# A nanobody against a PemK/MazF family toxin

The target is a type II toxin-antitoxin system PemK/MazF family toxin from a Campylobacteraceae bacterium.

Target sequence: MKRIEQGDIYLVNFGRKYNSEIGKIRPAVIVQHDMLNRTLPHVRYKGVLVVPLTTDDVITEYKITVSKRENLHKDSFIIANWICTIDYTHILFEKGRLTKLRAQEIEELKKRICALM

Starting nanobody, numbered sequentially along the chain: QVQLQESGGGLVQAGGSLRLSCTVSGRFDLIIGVGWFRQAAGKGREFVAAMNVIDGNTYHTDSVKGRFTISKDSAKNTMYLQMNSLKPEDTAVYYCAHLDWSDHYDRPSDYDNWGQGTQVTVSS

The structures and binding effects described here may be plausible, but all are computed and none is measured.

## CDR1 and CDR3 around the target's His73 and Lys74

The first trial is Leu30Ile/Asn57Asp/Asp100Asn. The binder's Leu30 (CDR1) and Asn57 (CDR2) only graze the target's Lys95 and Lys24, respectively, while Asp100 (CDR3) forms a salt bridge with its Lys74. The variant ranks much higher and becomes the current lead. Ile30 packs against the target's Asn71, Asp57 finds no stable partner, and Asn100 rests on the target's His73, hydrogen-bonding to the backbone there and at Asn71. Unlike a carboxylate, an amide can donate hydrogen bonds, which may suit this exposed backbone. The binder's Asp110 meanwhile takes over the salt bridge to Lys74.

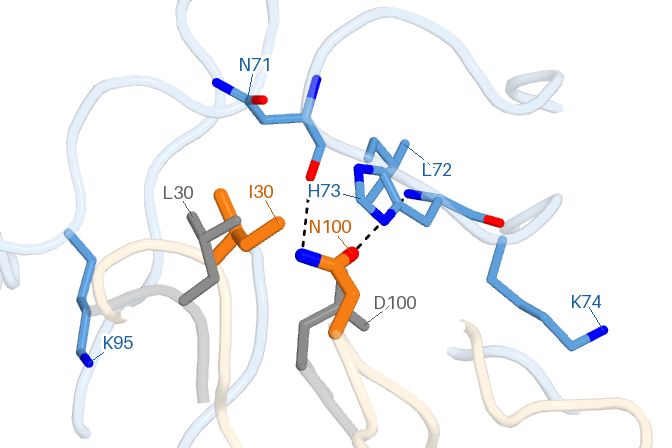
Asp100Asn and Leu30Ile near the target's Asn71, His73, Lys74 and Lys95, with old side chains gray, new ones orange and target residues blue. These views use one predicted model apiece and draw its polar contacts as dashes; the description keeps to bonds found in a majority of the models.

Next comes Phe28Thr/Asp112Glu. Phe28 brushes the target's Lys95, and Asp112 now packs and hydrogen-bonds with its His73. The pair is predicted to be advantageous and is carried forward. Glu112 keeps both interactions, and Thr28 makes no lasting contact. Extra reach toward the histidine may help, as may shedding an underused aromatic ring, but the contacts do not explain the gain.

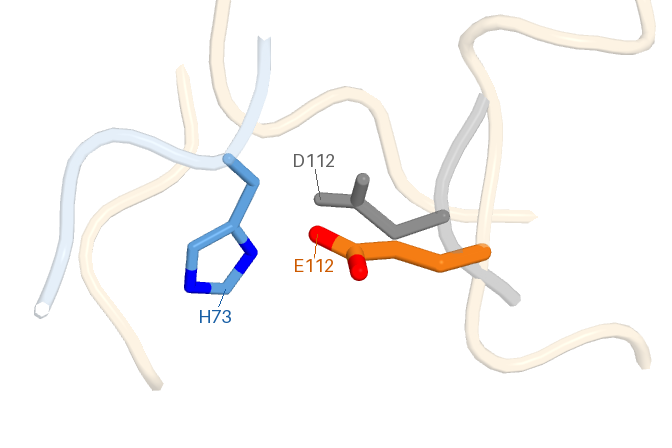
Asp112Glu beside the target's His73.

In the current lead, Asp29 just reaches the target's His73, Ile30 packs against its Leu11, Asn71, Lys95 and Leu98, and Asp110 pairs with its Lys74. Asp29Gly/Ile30Val/Asp110Ile changes all three, and ranks far lower. Gly29 has no stable contact, Val30 retains only Leu98, and Ile110 hardly meets Lys74. Reduced packing and an uncompensated lysine charge are both plausible costs.

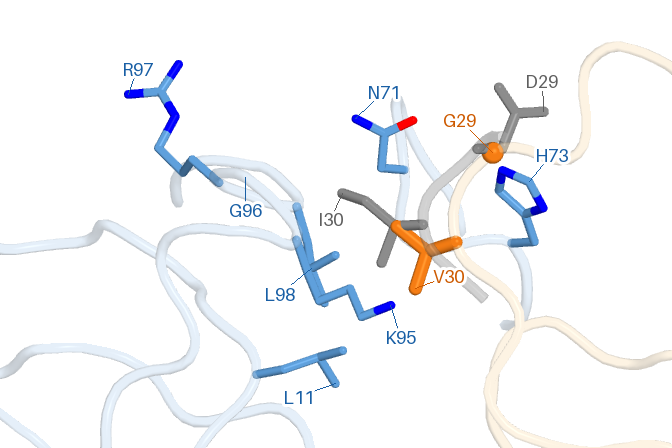
Ile30Val and Asp29Gly near the target's Leu11, Asn71, His73, Lys95 and Leu98.

## CDR3 at the target's Arg26 and Thr55, and the flanking contacts

Asp29Asn/Trp101Val/Asp103Lys combines the peripheral position 29 with two heavily engaged residues. Trp101 lies against the target's Arg26, Pro27, Leu53, Thr54 and Thr55 and hydrogen-bonds to its Ser76. Asp103 forms a salt bridge with that same Arg26 and hydrogen-bonds to both threonines, although it sits close to the target's like-charged Asp56. The combination is predicted to be severely damaging, and no reliable binding pose emerges. Valine presumably cannot cover the indole's footprint, and lysine would bring a positive charge up to an arginine.

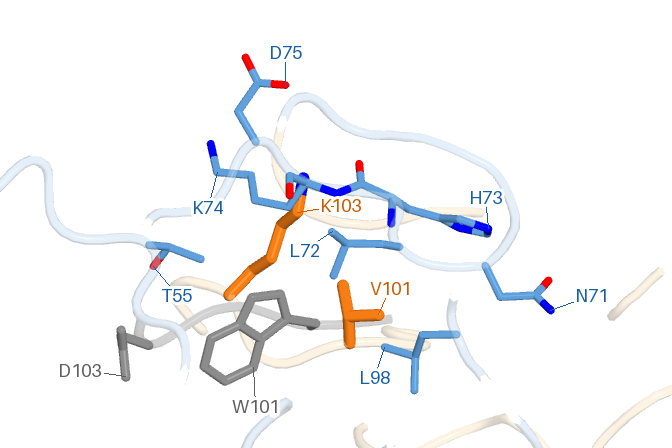
Trp101Val and Asp103Lys laid onto the earlier design's pose, near the target's Thr55, Leu72, His73 and Lys74.

Asp29Asn/Ile54Asp/Asp103Glu alters two of the same aspartates, along with CDR2's Ile54, which packs on the target's Ile25, Leu92 and Lys95. This variant also ranks well below the current lead. Asp54 trades its packing for a salt bridge to Lys95, and Asn29 hydrogen-bonds at the target's Glu94 and Lys95. Glu103 still pairs with the target's Arg26 but now approaches its Glu21 as well as Asp56. The pose shifts, and the binder's Asn100 loses its bonds to the target backbone. The new polar contacts apparently cannot offset lost packing and added repulsion.

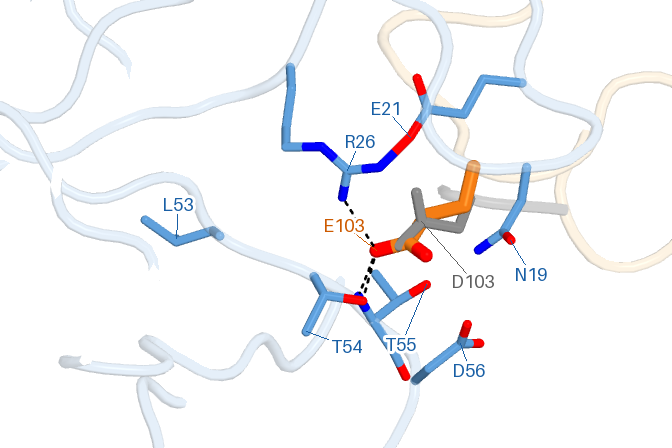
Asp103Glu among the target's Glu21, Arg26, Thr54, Thr55 and Asp56.

With Ile30Leu/Asn100Glu/Ser102Tyr, the residues replaced are Ile30 in its patch around the target's Leu11 and Leu98, Asn100 on the backbone of Asn71 and His73, and Ser102, which skims the target's Thr55. The result ranks lower. In a shifted pose, Leu30 merely grazes His73, while Tyr102 reaches the target's Gly23 and Arg26. Glu100 hydrogen-bonds to His73 but loses the backbone bonds, as might be expected of a side chain that cannot donate them.

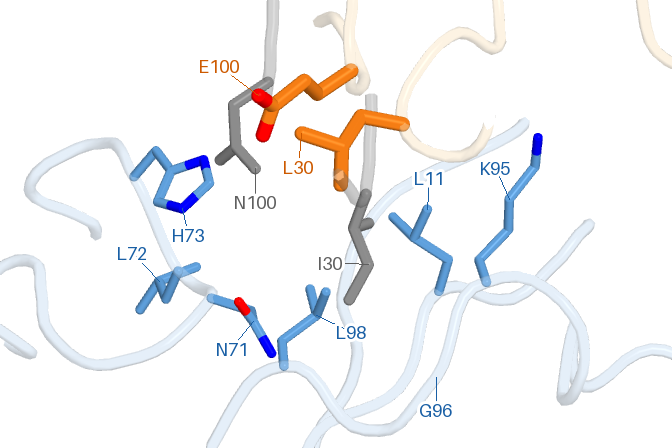
Asn100Glu and Ile30Leu near the target's Leu11, Asn71, His73 and Leu98.

Trp101Arg/Glu112Thr replaces the indole between the target's Pro27 and Thr55 and the glutamate on its His73. The predicted damage is large, with no dependable pose to inspect. Arginine is long, but probably makes a poor substitute for a broad ring on a surface flanked by the target's Arg26 and Lys74. Threonine may also fall short of the histidine.

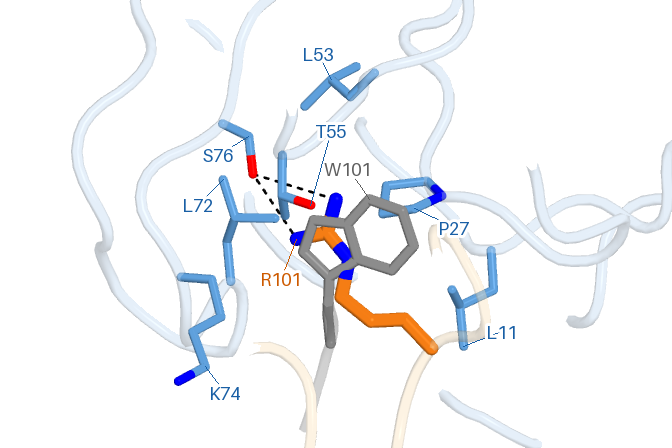
Trp101Arg near the target's Pro27, Leu53, Thr55, Lys74 and Ser76.

Asp55Met/Asn100Tyr enlarges Asp55, which leans on the target's Ile25, and Asn100, on its Asn71–His73 backbone. It ranks much lower. Met55 adds packing on the target's Asn13, and Tyr100 keeps the backbone bond to Asn71 but not to His73. The binder's Trp101, Asp103 and Glu112 each lose hydrogen bonding too, suggesting that the bulky ring unsettles CDR3.

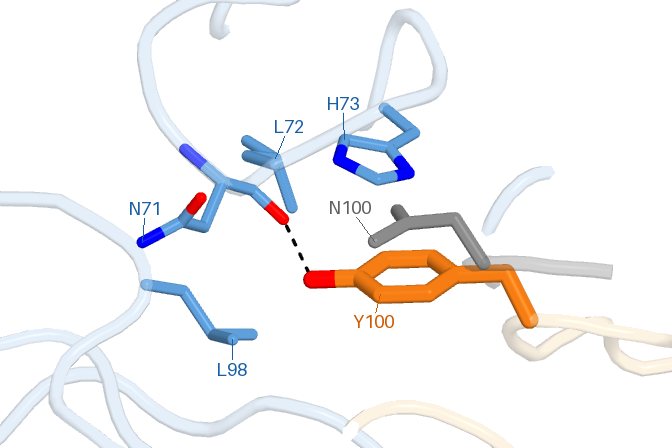
Asn100Tyr beside the target's Asn71, Leu72, His73 and Leu98.

Trp101Arg/Asp103Gly removes both side chains that contact the target's Arg26 and Thr54. Again the prediction is strongly damaging, and the nanobody finds no convincing placement. Glycine offers nothing to replace the salt bridge and may loosen the loop, compounding the loss of the indole.

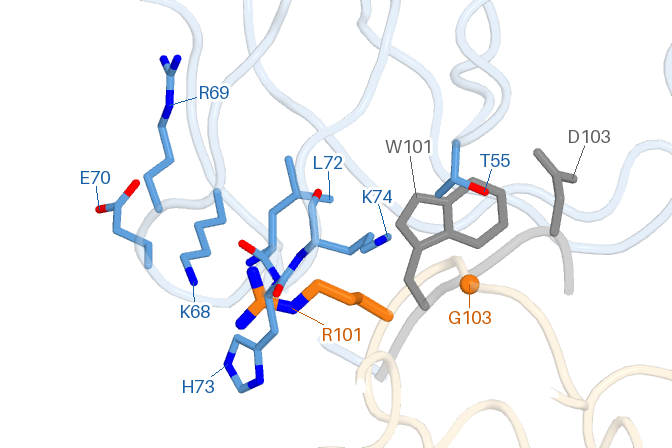
Trp101Arg and Asp103Gly laid onto the earlier design's pose, near the target's Thr55, Leu72, His73 and Lys74.

## CDR1 near the target's Ile25 and Asn71

Ile32Leu/Gly33Ala/Val34Ile changes the end of CDR1, where Ile32 packs on the target's Ile25 and the other two residues have no steady contact. The variant ranks higher and takes over as the current lead. Leu32 still meets Ile25, and Ala33 and Ile34 still make no steady contact. Elsewhere, the backbone of the binder's Asp29 and Ile31 gains hydrogen bonds to the target's Lys95, and Asp103 bonds further with its Thr55. The effect may be indirect, with fuller internal packing and one less flexible glycine settling the loops.

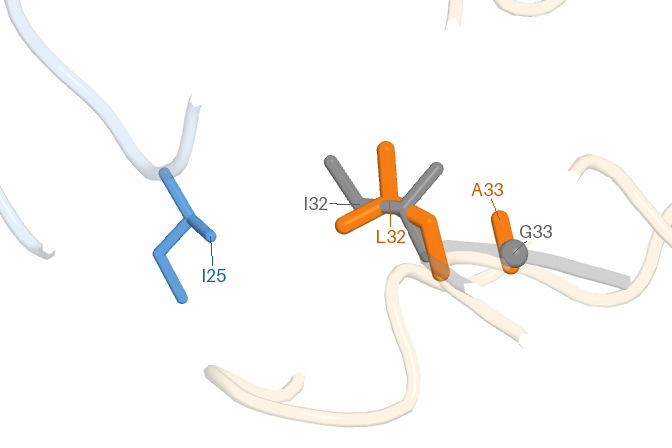
Ile32Leu and Gly33Ala near the target's Ile25.

In this lead, Ile30 packs on the target's Asn71 and Glu112 still holds its His73. Ile30Asn/Glu112Asn turns both into short amides, and the design falls far down the ranking. Asn30 moves onto His73, which Asn112 scarcely reaches. The binder's Arg27 and Asn100 lose their bonds to Asn71, and Ile31 its bond to the target's Lys95. A nonpolar residue at 30 may help seat CDR1, though the loss at 112 could matter as much.

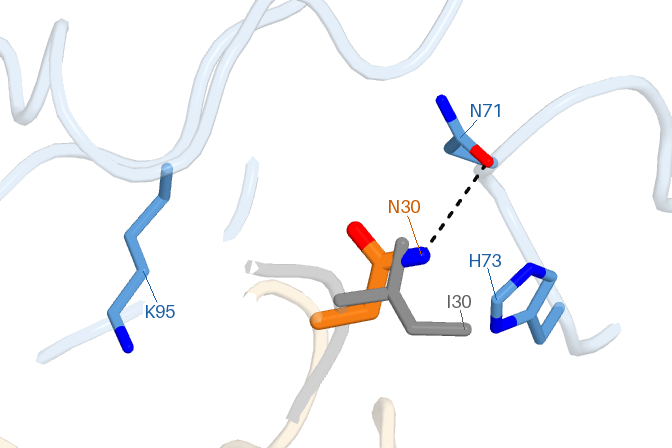
Ile30Asn near the target's Asn71, His73 and Lys95.

## The CDR3 footprint and CDR2 beside it

Asp55Ile/Asn100Gln/Glu112Gln changes the aspartate on the target's Ile25 and the two residues bonded at its His73. The set is predicted to be very damaging. Ile55 packs on the target's Lys24 and Ile25, Gln100 preserves the backbone bonds, and Gln112 keeps its packing but loses its hydrogen bond. Some CDR1 contacts also disappear. The contacts only partly explain so large a drop; removing two negative charges near a basic surface may contribute.

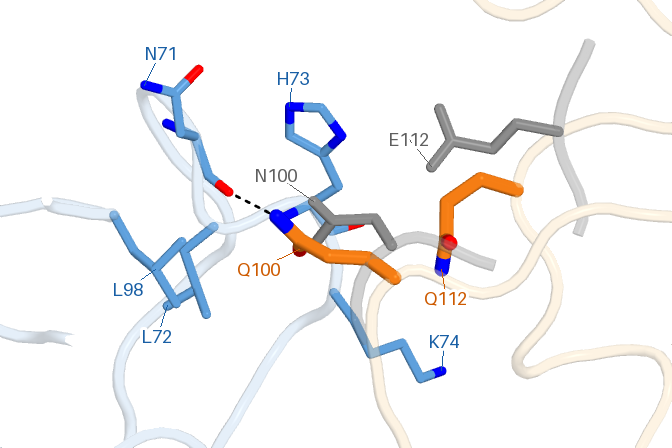
Asn100Gln and Glu112Gln near the target's Asn71, His73 and Lys74.

Trp101Leu/Ser102Tyr/Asp103Gln rewrites the middle of CDR3. Here Trp101 spans the target's Arg26, Pro27, Thr54, Thr55, Leu72 and Ser76, Ser102 lightly touches Thr55 and Lys74, and Asp103 pairs with Arg26. The variant ranks far lower. The pose shifts, with Tyr102 taking much of the tryptophan's site, Leu101 moving toward the target's His73 and Leu98, and Gln103 toward its Ile22 and Gly23. The site seems to attract an aromatic ring, but this rearrangement leaves the Arg26 salt bridge behind.

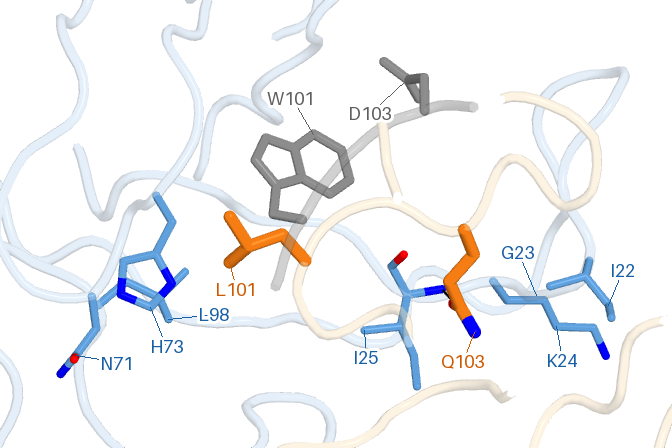
Trp101Leu and Asp103Gln near the target's Ile22, Gly23, Ile25, His73 and Leu98.

Trp101Ile/Asp110Ile puts isoleucine in place of both that indole and the aspartate paired with the target's Lys74. Heavy damage is predicted, and no pose can be trusted. As with valine and leucine at 101, hydrophobicity alone seems insufficient, although the missing charge at 110 may share the blame.

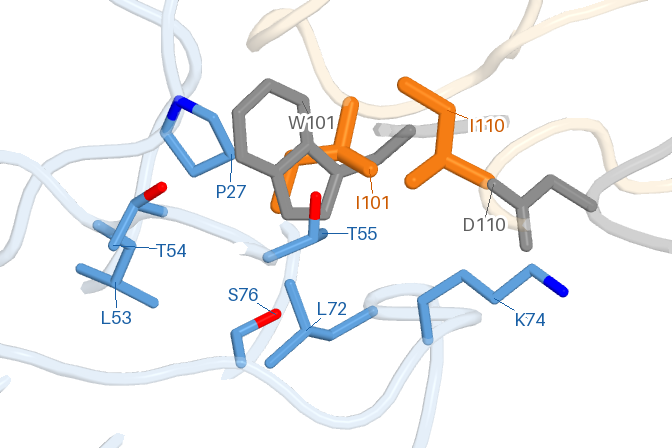
Trp101Ile and Asp110Ile near the target's Pro27, Thr55, Lys74 and Ser76.

Arg27Met/Ile54Trp replaces Arg27, hydrogen-bonded to the target's Asn71, and Ile54, packed on its Ile25, Leu92 and Lys95. This pair ranks lower. Trp54 keeps Ile25 and Leu92 and reaches the target's Leu11 and Glu94. Met27 bonds to Lys95 through its backbone, while the binder's Asp29 and Ile31 stop doing so. The larger ring may displace CDR1, or the missing Asn71 bond may release it.

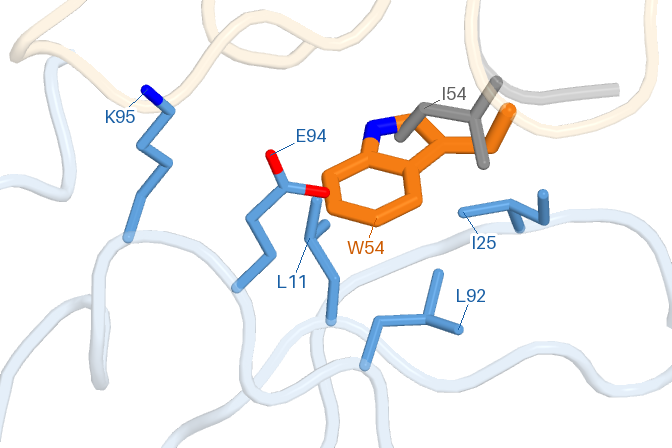
Ile54Trp among the target's Leu11, Ile25, Leu92, Glu94 and Lys95.

Asn100Arg/Asp103Asn changes the amide on the target's Asn71–His73 backbone and the carboxylate on its Arg26. The design ranks much lower. Arg100 only packs on His73, and Asn103 makes a hydrogen bond to Arg26 in place of the salt bridge. Relieving the repulsion from the target's Asp56 does not appear to make up for these losses.

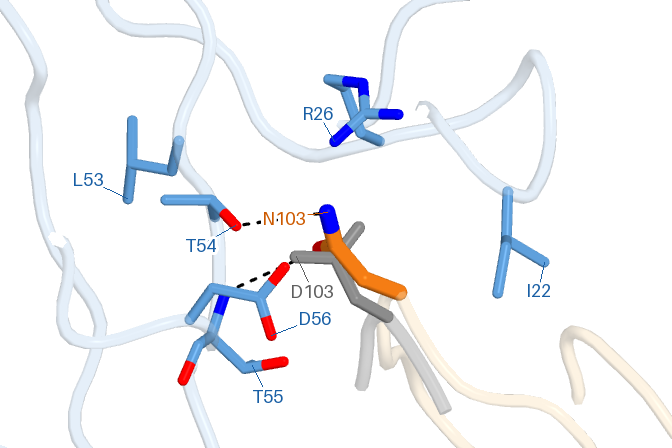
Asp103Asn among the target's Arg26, Thr54, Thr55 and Asp56.

Asn100Asp/Ser102Arg restores the original aspartate at the target's Asn71–His73 backbone and replaces the serine lying lightly against its Thr55 and Lys74. The outcome is predicted to be severely damaging, with no credible pose. Aspartate cannot donate the amide's hydrogen bonds, but the starting design docks with it. That points toward Arg102, bulky and positive beside Lys74, or toward the combination.

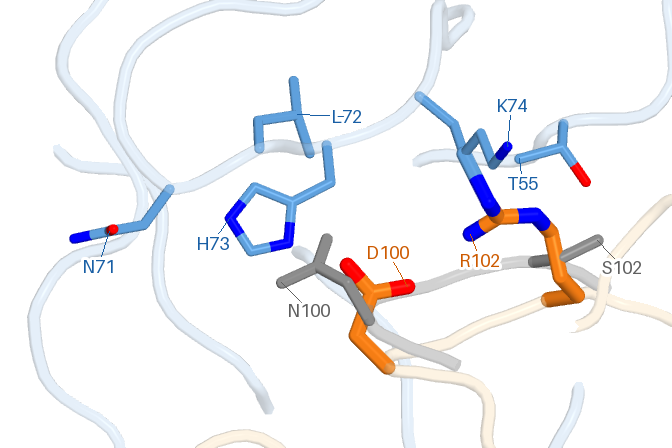
Asn100Asp and Ser102Arg near the target's Thr55, Asn71, His73 and Lys74.

## The complex as a whole

The best design carries Phe28Thr/Leu30Ile/Ile32Leu/Gly33Ala/Val34Ile/Asn57Asp/Asp100Asn/Asp112Glu. It ranks far above the start and has a confidently predicted interface, in which Asp57 forms a salt bridge with the target's Lys24.

Final sequence: QVQLQESGGGLVQAGGSLRLSCTVSGRTDIILAIGWFRQAAGKGREFVAAMNVIDGDTYHTDSVKGRFTISKDSAKNTMYLQMNSLKPEDTAVYYCAHLNWSDHYDRPSDYENWGQGTQVTVSS

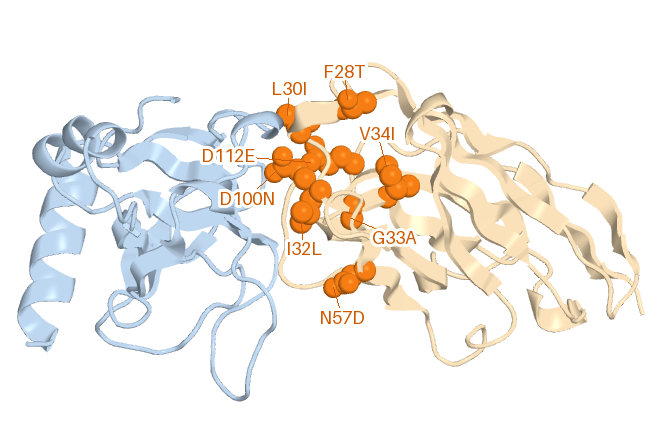
The final complex, with the target pale blue, the binder pale orange and side chains that differ from the start as orange spheres.

## What the target wants from a binder

Every trial combines mutations, so preferences at single positions are inferences. The predictions favor a CDR3 built around Trp101, a broad aromatic ring on the target's Pro27 and Thr55 that also hydrogen-bonds to its Ser76. They favor short neighbors: Asn100 for the target's Asn71–His73 backbone, a small residue at 102, and Asp103 for its Arg26, Thr54 and Thr55. Acidic side chains at 110 and 112 suit the target's Lys74 and His73.

Around this core, the favored designs have moderately sized aliphatic residues, with Ile30 by the target's Asn71, Leu32 on its Ile25, and Ile54 across Ile25 and Leu92. Ala33 and Ile34 may support CDR1 as its backbone engages the target's Lys95.

The predictions argue against replacing Trp101, adding positive charge at 100–103, lengthening Asn100, or removing the acids at 55, 103, 110 and 112. They also disfavor a charged or much larger residue at 54. Several lower-ranking variants gain contacts at the rim, so new contacts appear to be worth little if they disturb the CDR3 core or the seating of CDR1.